Nanobody replacements against a DUF86 domain-containing protein

The starting design is a nanobody that rests its CDR2 and CDR3 loops against a mostly helical face of the target, a DUF86 domain-containing protein from Brevundimonas sp. All structures and binding outcomes here come from computation rather than measurement.

Target sequence: MPFDRGDLDYFDSMIEAAERIFRYIGPMSEAEFINRMIVFDAVCLNLIRIGEAARFLSEAAKAALPETHWPDVVTLRNRIAHGYASLDARIIWLTATKDVPELATRISALMERPD

Starting nanobody: QVQLQESGGGLVMTGGSLRLSCAVSGRTSSLKNMAWFRQAPGKEREFVSGMMLLFDITYSADSVKDRFTISRDKTKNTVYLQMNSLKPEDTAVYYCAAVESSYIASMRDPDAIDYWGQGTQVTVSS

Structure prediction before any mutation:
């Protein structure tokens, strides 16, 4: 691995948060998600966790996943925490069901490489 | 590039059980989500159960969630649907479905499915 144990811990945290998002959403449609405030809040919390972990990744770790637009991931925490009352639930839905699965797939593939 | 082949369908009495299998071959590493759909006579194809392959997280339609379980065997590249407490309204052709997109909602949308199996008939008699 070209990066240290701290980066691995942050990647593990991001994967764990992603898994929680997928379990909380379950079989919901977008319409159901928008109306389930407890699930919406839980998803937002885990998106914040992903953004926070990404903020602490080294540049070497980020460079290992060049297809990820890291500025968007890193700022995710602040966008949700500071703008919570005005969050667009449709944007949160797409982030959680499209962008996060894509990111989690890339991180998981990286973590399984022998080198 | 991906082929899906269902098996295990048949005739079963109300209250009985069946296990469907879906053998997956070809470029299986490209798949992100798998699902089972069913189509009863005169009805549209409907989502039954699905799996996000990254974490083996499963999703089931409300009508079956306490009775049907999707699972897989990675070593055999096979996805299963265990169907318990079968009812006459479960009578349908059951289809295995696979999706290359990591977008979770794709597994529930028949128009977003990349690969379909041929289907296997399940008939539940009184």
């Amino acid at each position: 691995m070209p990066f240290d144990r701290g980066d691995l811990d942050y990647f593990d945290s991001m994967i764990e948060a992603a898994e929680r998002i997928f379990r909380y959403i379950g079989p919901m449609s977008e319409a159901e998600f928008i109306n389930r405030m407890i699930v919406f809040d839980a998803v937002c919390l885990n998106l914040i966790r992903i953004g926070e972990a990404a903020r602490f990744l080294s540049e070497a770790a980020k460079a290992a996943l060049p297809e990820t637009h890291w500025p968007d991931v890193v700022t995710l925490r602040n966008r949700i925490a500071h703008g919570y009352a005005s969050l667009d639930a449709r944007i949160i839905w797409l982030t959680a069901t499209k962008d996060v699965p894509e990111l989690a797939t890339r991180i998981s593939a990286l973590m399984e490489r022998p080198d | 590039q991906v082929q899906l082949q269902e098996s295990g369908g048949g005739l079963v009495m109300t209250g009985g059980s069946l296990r469907l299998s879906c053998a997956v071959s070809g470029r299986t590493s490209s798949l992100k989500n798998m699902a089972w759909f069913r189509q009863a006579p005169g009805k549209e194809r409907e989502f039954v159960s699905g799996m996000m392959l990254l974490f083996d997280i499963t999703y089931s339609a409300d009508s079956v969630k306490d009775r049907f379980t999707i699972s897989r065997d990675k070593t055999k590249n096979t996805v299963y649907l265990q169907m318990n407490s079968l009812k006459p309204e479960d009578t349908a052709v059951y289809y295995c479905a696979a999706v290359e997109s990591s977008y979770i909602a794709s597994m529930r949308d028949p128009d977003a499915i990349d690969y379909w199996g041929q289907g296997t008939q399940v008939t539940v008699s009184s």

Numbering is sequential along each chain and follows no antibody scheme. In CDR2, Met52, Phe55 and Ile57 gather around target Phe22, while Leu54 meets target Ala104 and Tyr59 lies on the target's Gly26–Pro27 loop. In CDR3, residues 102 to 104 cover target Thr97, Lys98 and Pro101, and Arg108 reaches target Pro27. Lys32 of CDR1 touches target Thr105. Each trial alters the working design, the best so far, and is compared with it.

Problem: What does leucine in place of Ser102 in CDR3 do?

Solution: Predicted binding is about the same, and serine stays. Leucine extends the contact from target Pro101 to Glu102, but binder Ile104 loses its backbone hydrogen bond to target Thr97 and its contact with Pro101. The gains and losses may cancel.

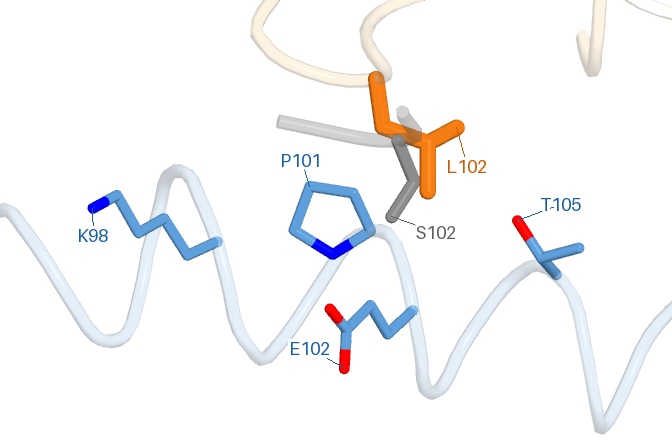
Leucine (orange) in place of Ser102 (gray), with target Lys98, Pro101, Glu102 and Thr105 in blue. Here and below, any dashes link polar atoms that lie close in one sampled model; some don't hold up in repeat predictions, and the text doesn't count them.

Problem: What happens with phenylalanine in place of Arg108 in CDR3?

Solution: Binding is predicted to hold level, so arginine remains. The ring keeps the contact with target Pro27 but gives up arginine's hydrogen bonds to the backbone of Pro27 and Met28. Nonpolar packing seems to make up for them.

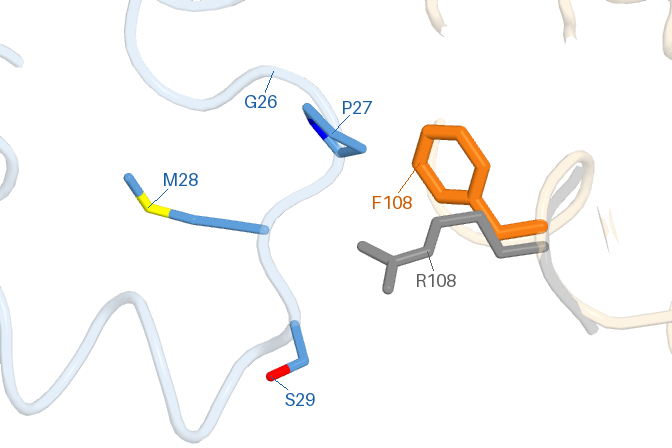
Phenylalanine in place of Arg108, beside target residues Gly26 to Ser29.

Problem: How does histidine in place of Tyr59 in CDR2 fare?

Solution: It makes little difference to predicted binding and is not kept. The smaller ring still touches target Pro27 but leaves Gly26. The nanobody also shifts, trading contacts in both loops for no apparent net benefit.

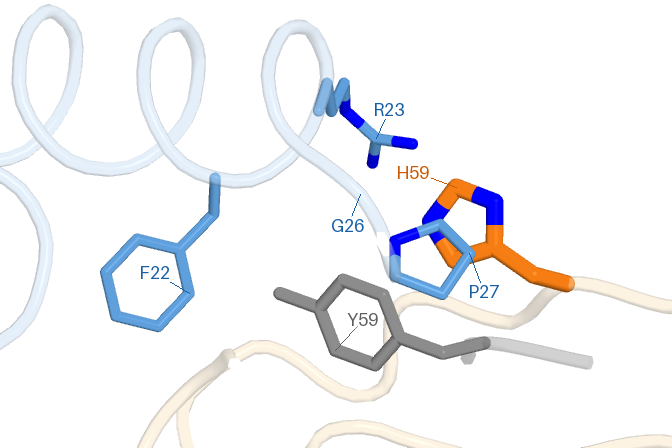
Histidine in place of Tyr59, with target Phe22, Arg23, Gly26 and Pro27.

Problem: What comes of lysine in place of Leu54 in CDR2?

Solution: This is predicted to boost binding, and Lys54 enters the working design. Where leucine touched target Ala104, lysine lies along target Ser108 and forms a salt bridge with Glu112. Binder Phe55 takes over the Ala104 contact, and Ile57 gains target Glu19. A long, positive side chain probably suits this acidic edge of the site.

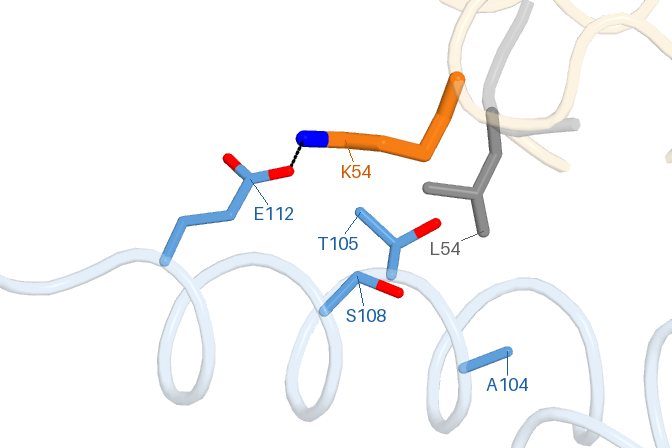
Lysine in place of Leu54, with target Ala104, Thr105, Ser108 and Glu112.

Problem: What is the effect of aspartate in place of Tyr103 in CDR3?

Solution: A boost in binding is predicted, and Asp103 is carried forward. Tyrosine covered target Thr97 and Lys98, whereas aspartate touches only Lys98. No salt bridge appears in this model, but a negative charge beside the lysine plausibly outweighs the lost packing.

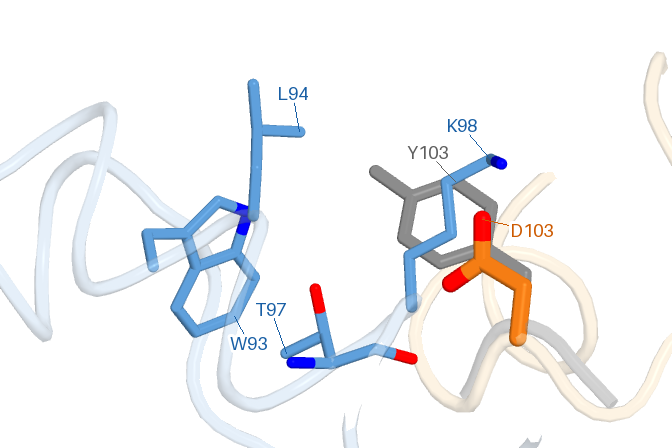
Aspartate in place of Tyr103, with target Trp93, Leu94, Thr97 and Lys98.

Problem: How does the design respond to asparagine in place of Phe55 in CDR2?

Solution: The replacement is predicted to diminish binding sharply, so phenylalanine stays. Its ring sat among target Glu19, Phe22 and Ala104, and with asparagine the nanobody cannot be placed reliably. A small polar side chain probably fails to fill this largely nonpolar space.

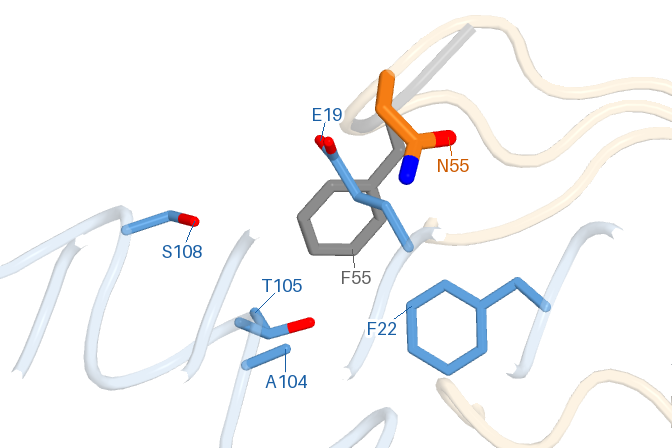
Asparagine in place of Phe55, overlaid on the earlier pose, with target Glu19, Phe22 and Ala104.

Problem: What do threonine in place of Ser102 and leucine in place of Ile104 do together?

Solution: The pair is predicted to boost binding, and both join the working design. Serine touched target Pro101 and hydrogen-bonded to the Glu102 backbone; threonine drops that bond but packs against Pro101, Glu102 and Thr105. Leucine keeps isoleucine's contacts with target Phe22, Thr97 and Pro101, including the backbone hydrogen bond to Thr97. This trial alone cannot divide the credit.

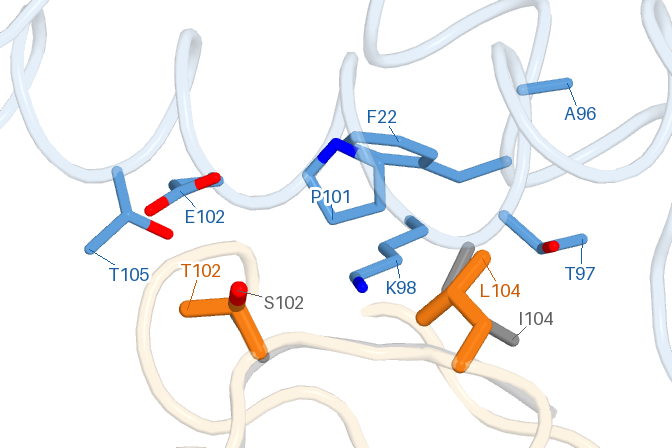
Threonine in place of Ser102 and leucine in place of Ile104, with target Phe22, Thr97, Pro101, Glu102 and Thr105.

Problem: What follows from histidine in place of Phe55 together with isoleucine in place of Thr102?

Solution: Binding is predicted to diminish greatly, and neither is kept. No dependable pose emerges, leaving nothing to compare with Phe55's contacts at target Ile15, Glu19, Phe22, Ala104 and Ser108, or Thr102's around target Pro101. The asparagine result casts suspicion on the polar histidine, but isoleucine may contribute.

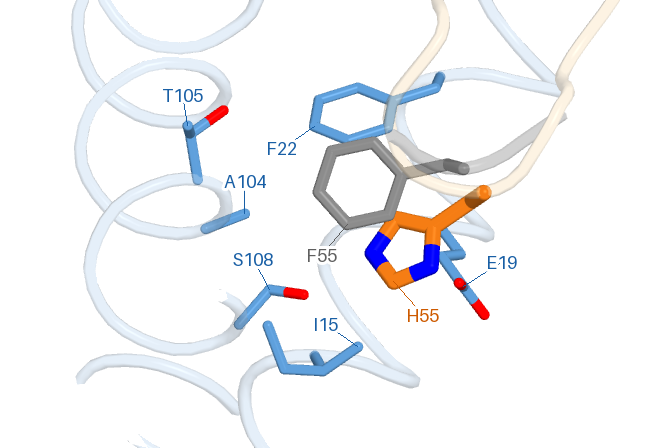
Histidine in place of Phe55, overlaid on the earlier pose, with target Ile15, Glu19, Phe22 and Ala104.

Problem: What does phenylalanine in place of Thr102 bring?

Solution: Predicted binding hardly moves, and threonine stays. The ring meets the same target Pro101, Glu102 and Thr105, so there is evidently room for bulk. Elsewhere, binder Asp103 gains a salt bridge with target Lys98 while binder Lys32 leaves Thr105.

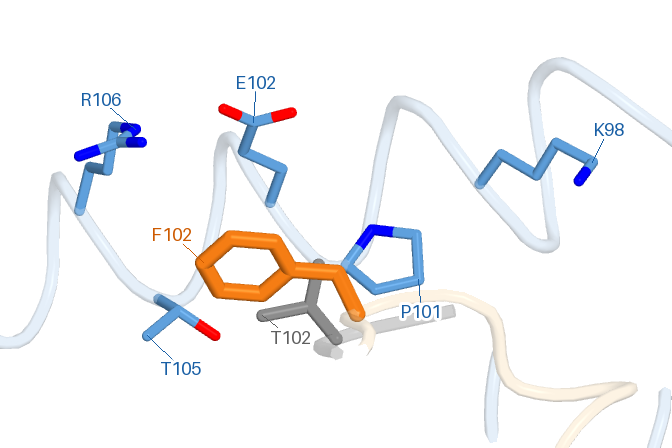
Phenylalanine in place of Thr102, with target Pro101, Glu102 and Thr105.

Problem: What happens on going back to isoleucine in place of Leu104?

Solution: No real change in binding is predicted, and leucine remains. Both isomers touch target Phe22, Thr97 and Pro101 and make the same backbone hydrogen bond. This suggests that Thr102 supplied most of the earlier pair's gain.

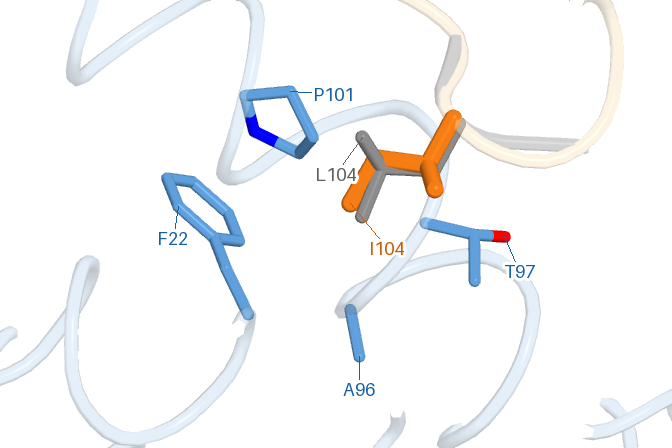
Isoleucine in place of Leu104, with target Phe22, Thr97 and Pro101.

Problem: How does threonine in place of Asp103 compare?

Solution: It is predicted to diminish binding, so aspartate stays. Threonine still touches target Lys98 but carries no charge, and binder Leu104 loses target Pro101. Since aspartate outdoes both tyrosine and threonine, charge is the likely advantage.

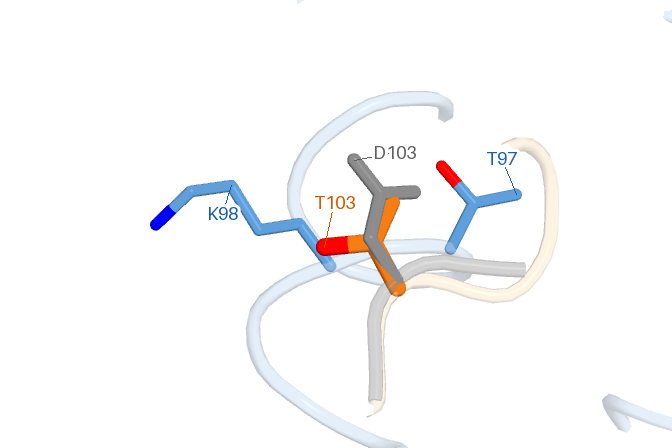
Threonine in place of Asp103, with target Thr97 and Lys98.

Problem: What results from proline in place of Tyr59?

Solution: Binding is predicted to stay much as it is, and tyrosine is retained. Proline still lies against target Gly26 and Pro27, though it loses the hydrogen bond that tyrosine now makes to the target Phe22 backbone. That bond appears dispensable.

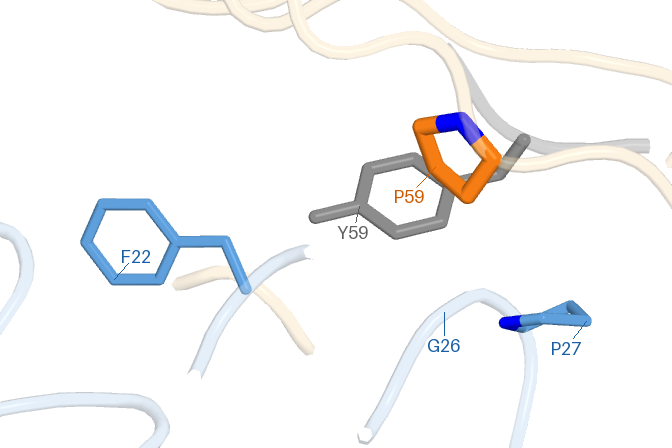
Proline in place of Tyr59, with target Phe22, Gly26 and Pro27.

Problem: What does histidine in place of Thr102 do?

Solution: Diminished binding is predicted, and threonine remains. Histidine reaches the same target Pro101, Glu102 and Thr105, while binder Phe55 loses target Ile15 and binder Lys32 loses Thr105. Size alone is an unlikely cause, since phenylalanine is tolerated, and the contacts offer no firm explanation.

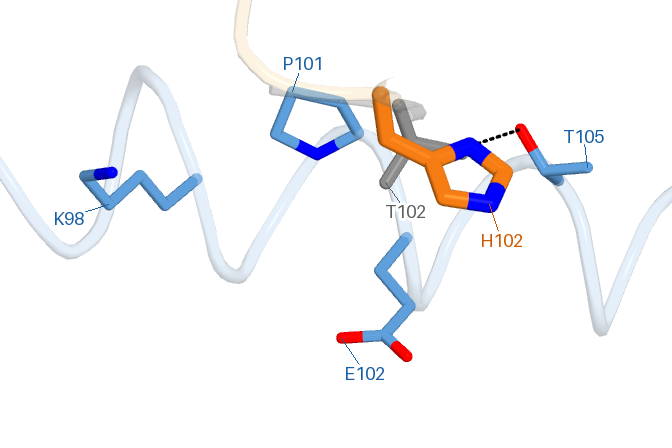
Histidine in place of Thr102, with target Pro101, Glu102 and Thr105.

Problem: How does threonine in place of Met52 in CDR2 fare?

Solution: This is predicted to diminish binding severely, so methionine stays. Methionine rests on target Phe22, whereas threonine makes no consistent contact with the target, and binder Lys32 again leaves target Thr105. The short side chain probably leaves a gap beside the Phe22 ring.

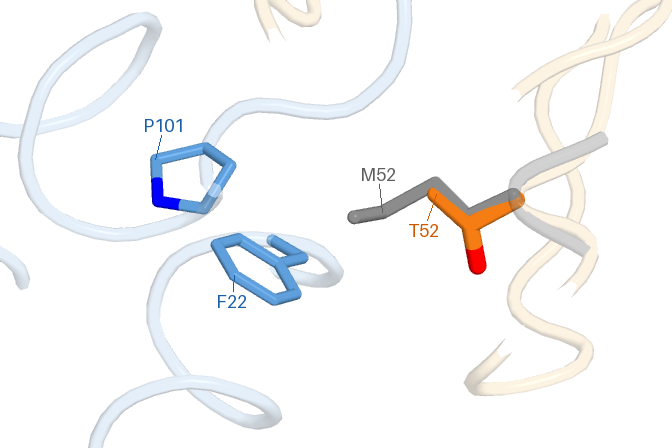
Threonine in place of Met52, with target Phe22 and Pro101.

Problem: What does phenylalanine in place of Arg108 do in the present working design?

Solution: It is predicted to boost binding and is kept. The ring trades arginine's hydrogen bonds to the target backbone for packing across target Gly26 and Pro27. Binder Asp103 forms a salt bridge with target Lys98, binder Leu104 exchanges target Pro101 for Ile25, and binder Asp62 no longer sits near the like-charged target Glu32. The same replacement was neutral earlier, so its value seems to depend on the changes made since.

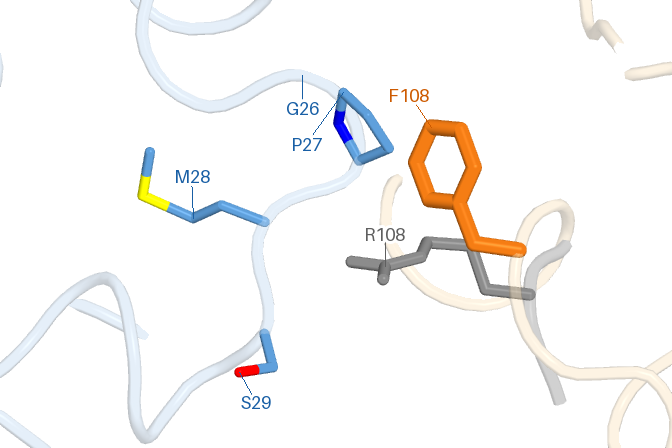
Phenylalanine in place of Arg108, with target Gly26, Pro27, Met28 and Ser29.

The best design overall carries Lys54, Thr102, Asp103, Leu104 and Phe108. Its interface is modelled with confidence, and it is predicted to bind far better than the start.

Final nanobody: QVQLQESGGGLVMTGGSLRLSCAVSGRTSSLKNMAWFRQAPGKEREFVSGMMLKFDITYSADSVKDRFTISRDKTKNTVYLQMNSLKPEDTAVYYCAAVESTDLASMFDPDAIDYWGQGTQVTVSS

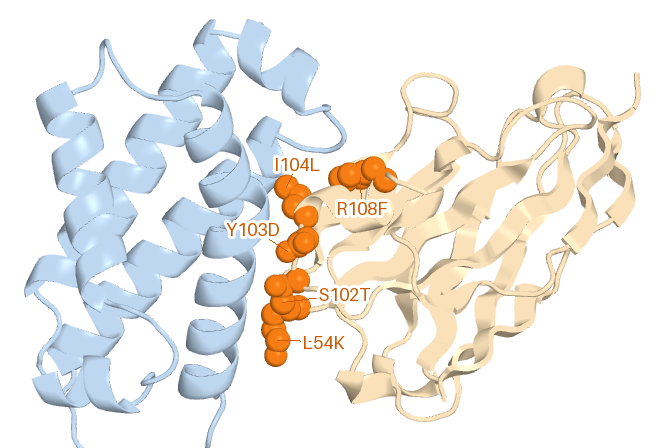
The final complex, with the target pale blue, the nanobody pale orange and the changed side chains as orange spheres.

The predictions favor a nonpolar core around target Phe22: a long side chain such as methionine at binder position 52, phenylalanine at 55, and leucine or isoleucine at 104, whose backbone bonds to target Thr97. At the edges they favor complementary charges, with Lys54 facing target Glu112 and Asp103 facing target Lys98.

Threonine or phenylalanine suits binder position 102, and phenylalanine at 108 can help cover the target's Gly26–Pro27 loop, while position 59 tolerates varied side chains. The predictions argue against a short residue at 52, a polar one at 55, histidine at 102 and losing the negative charge at 103.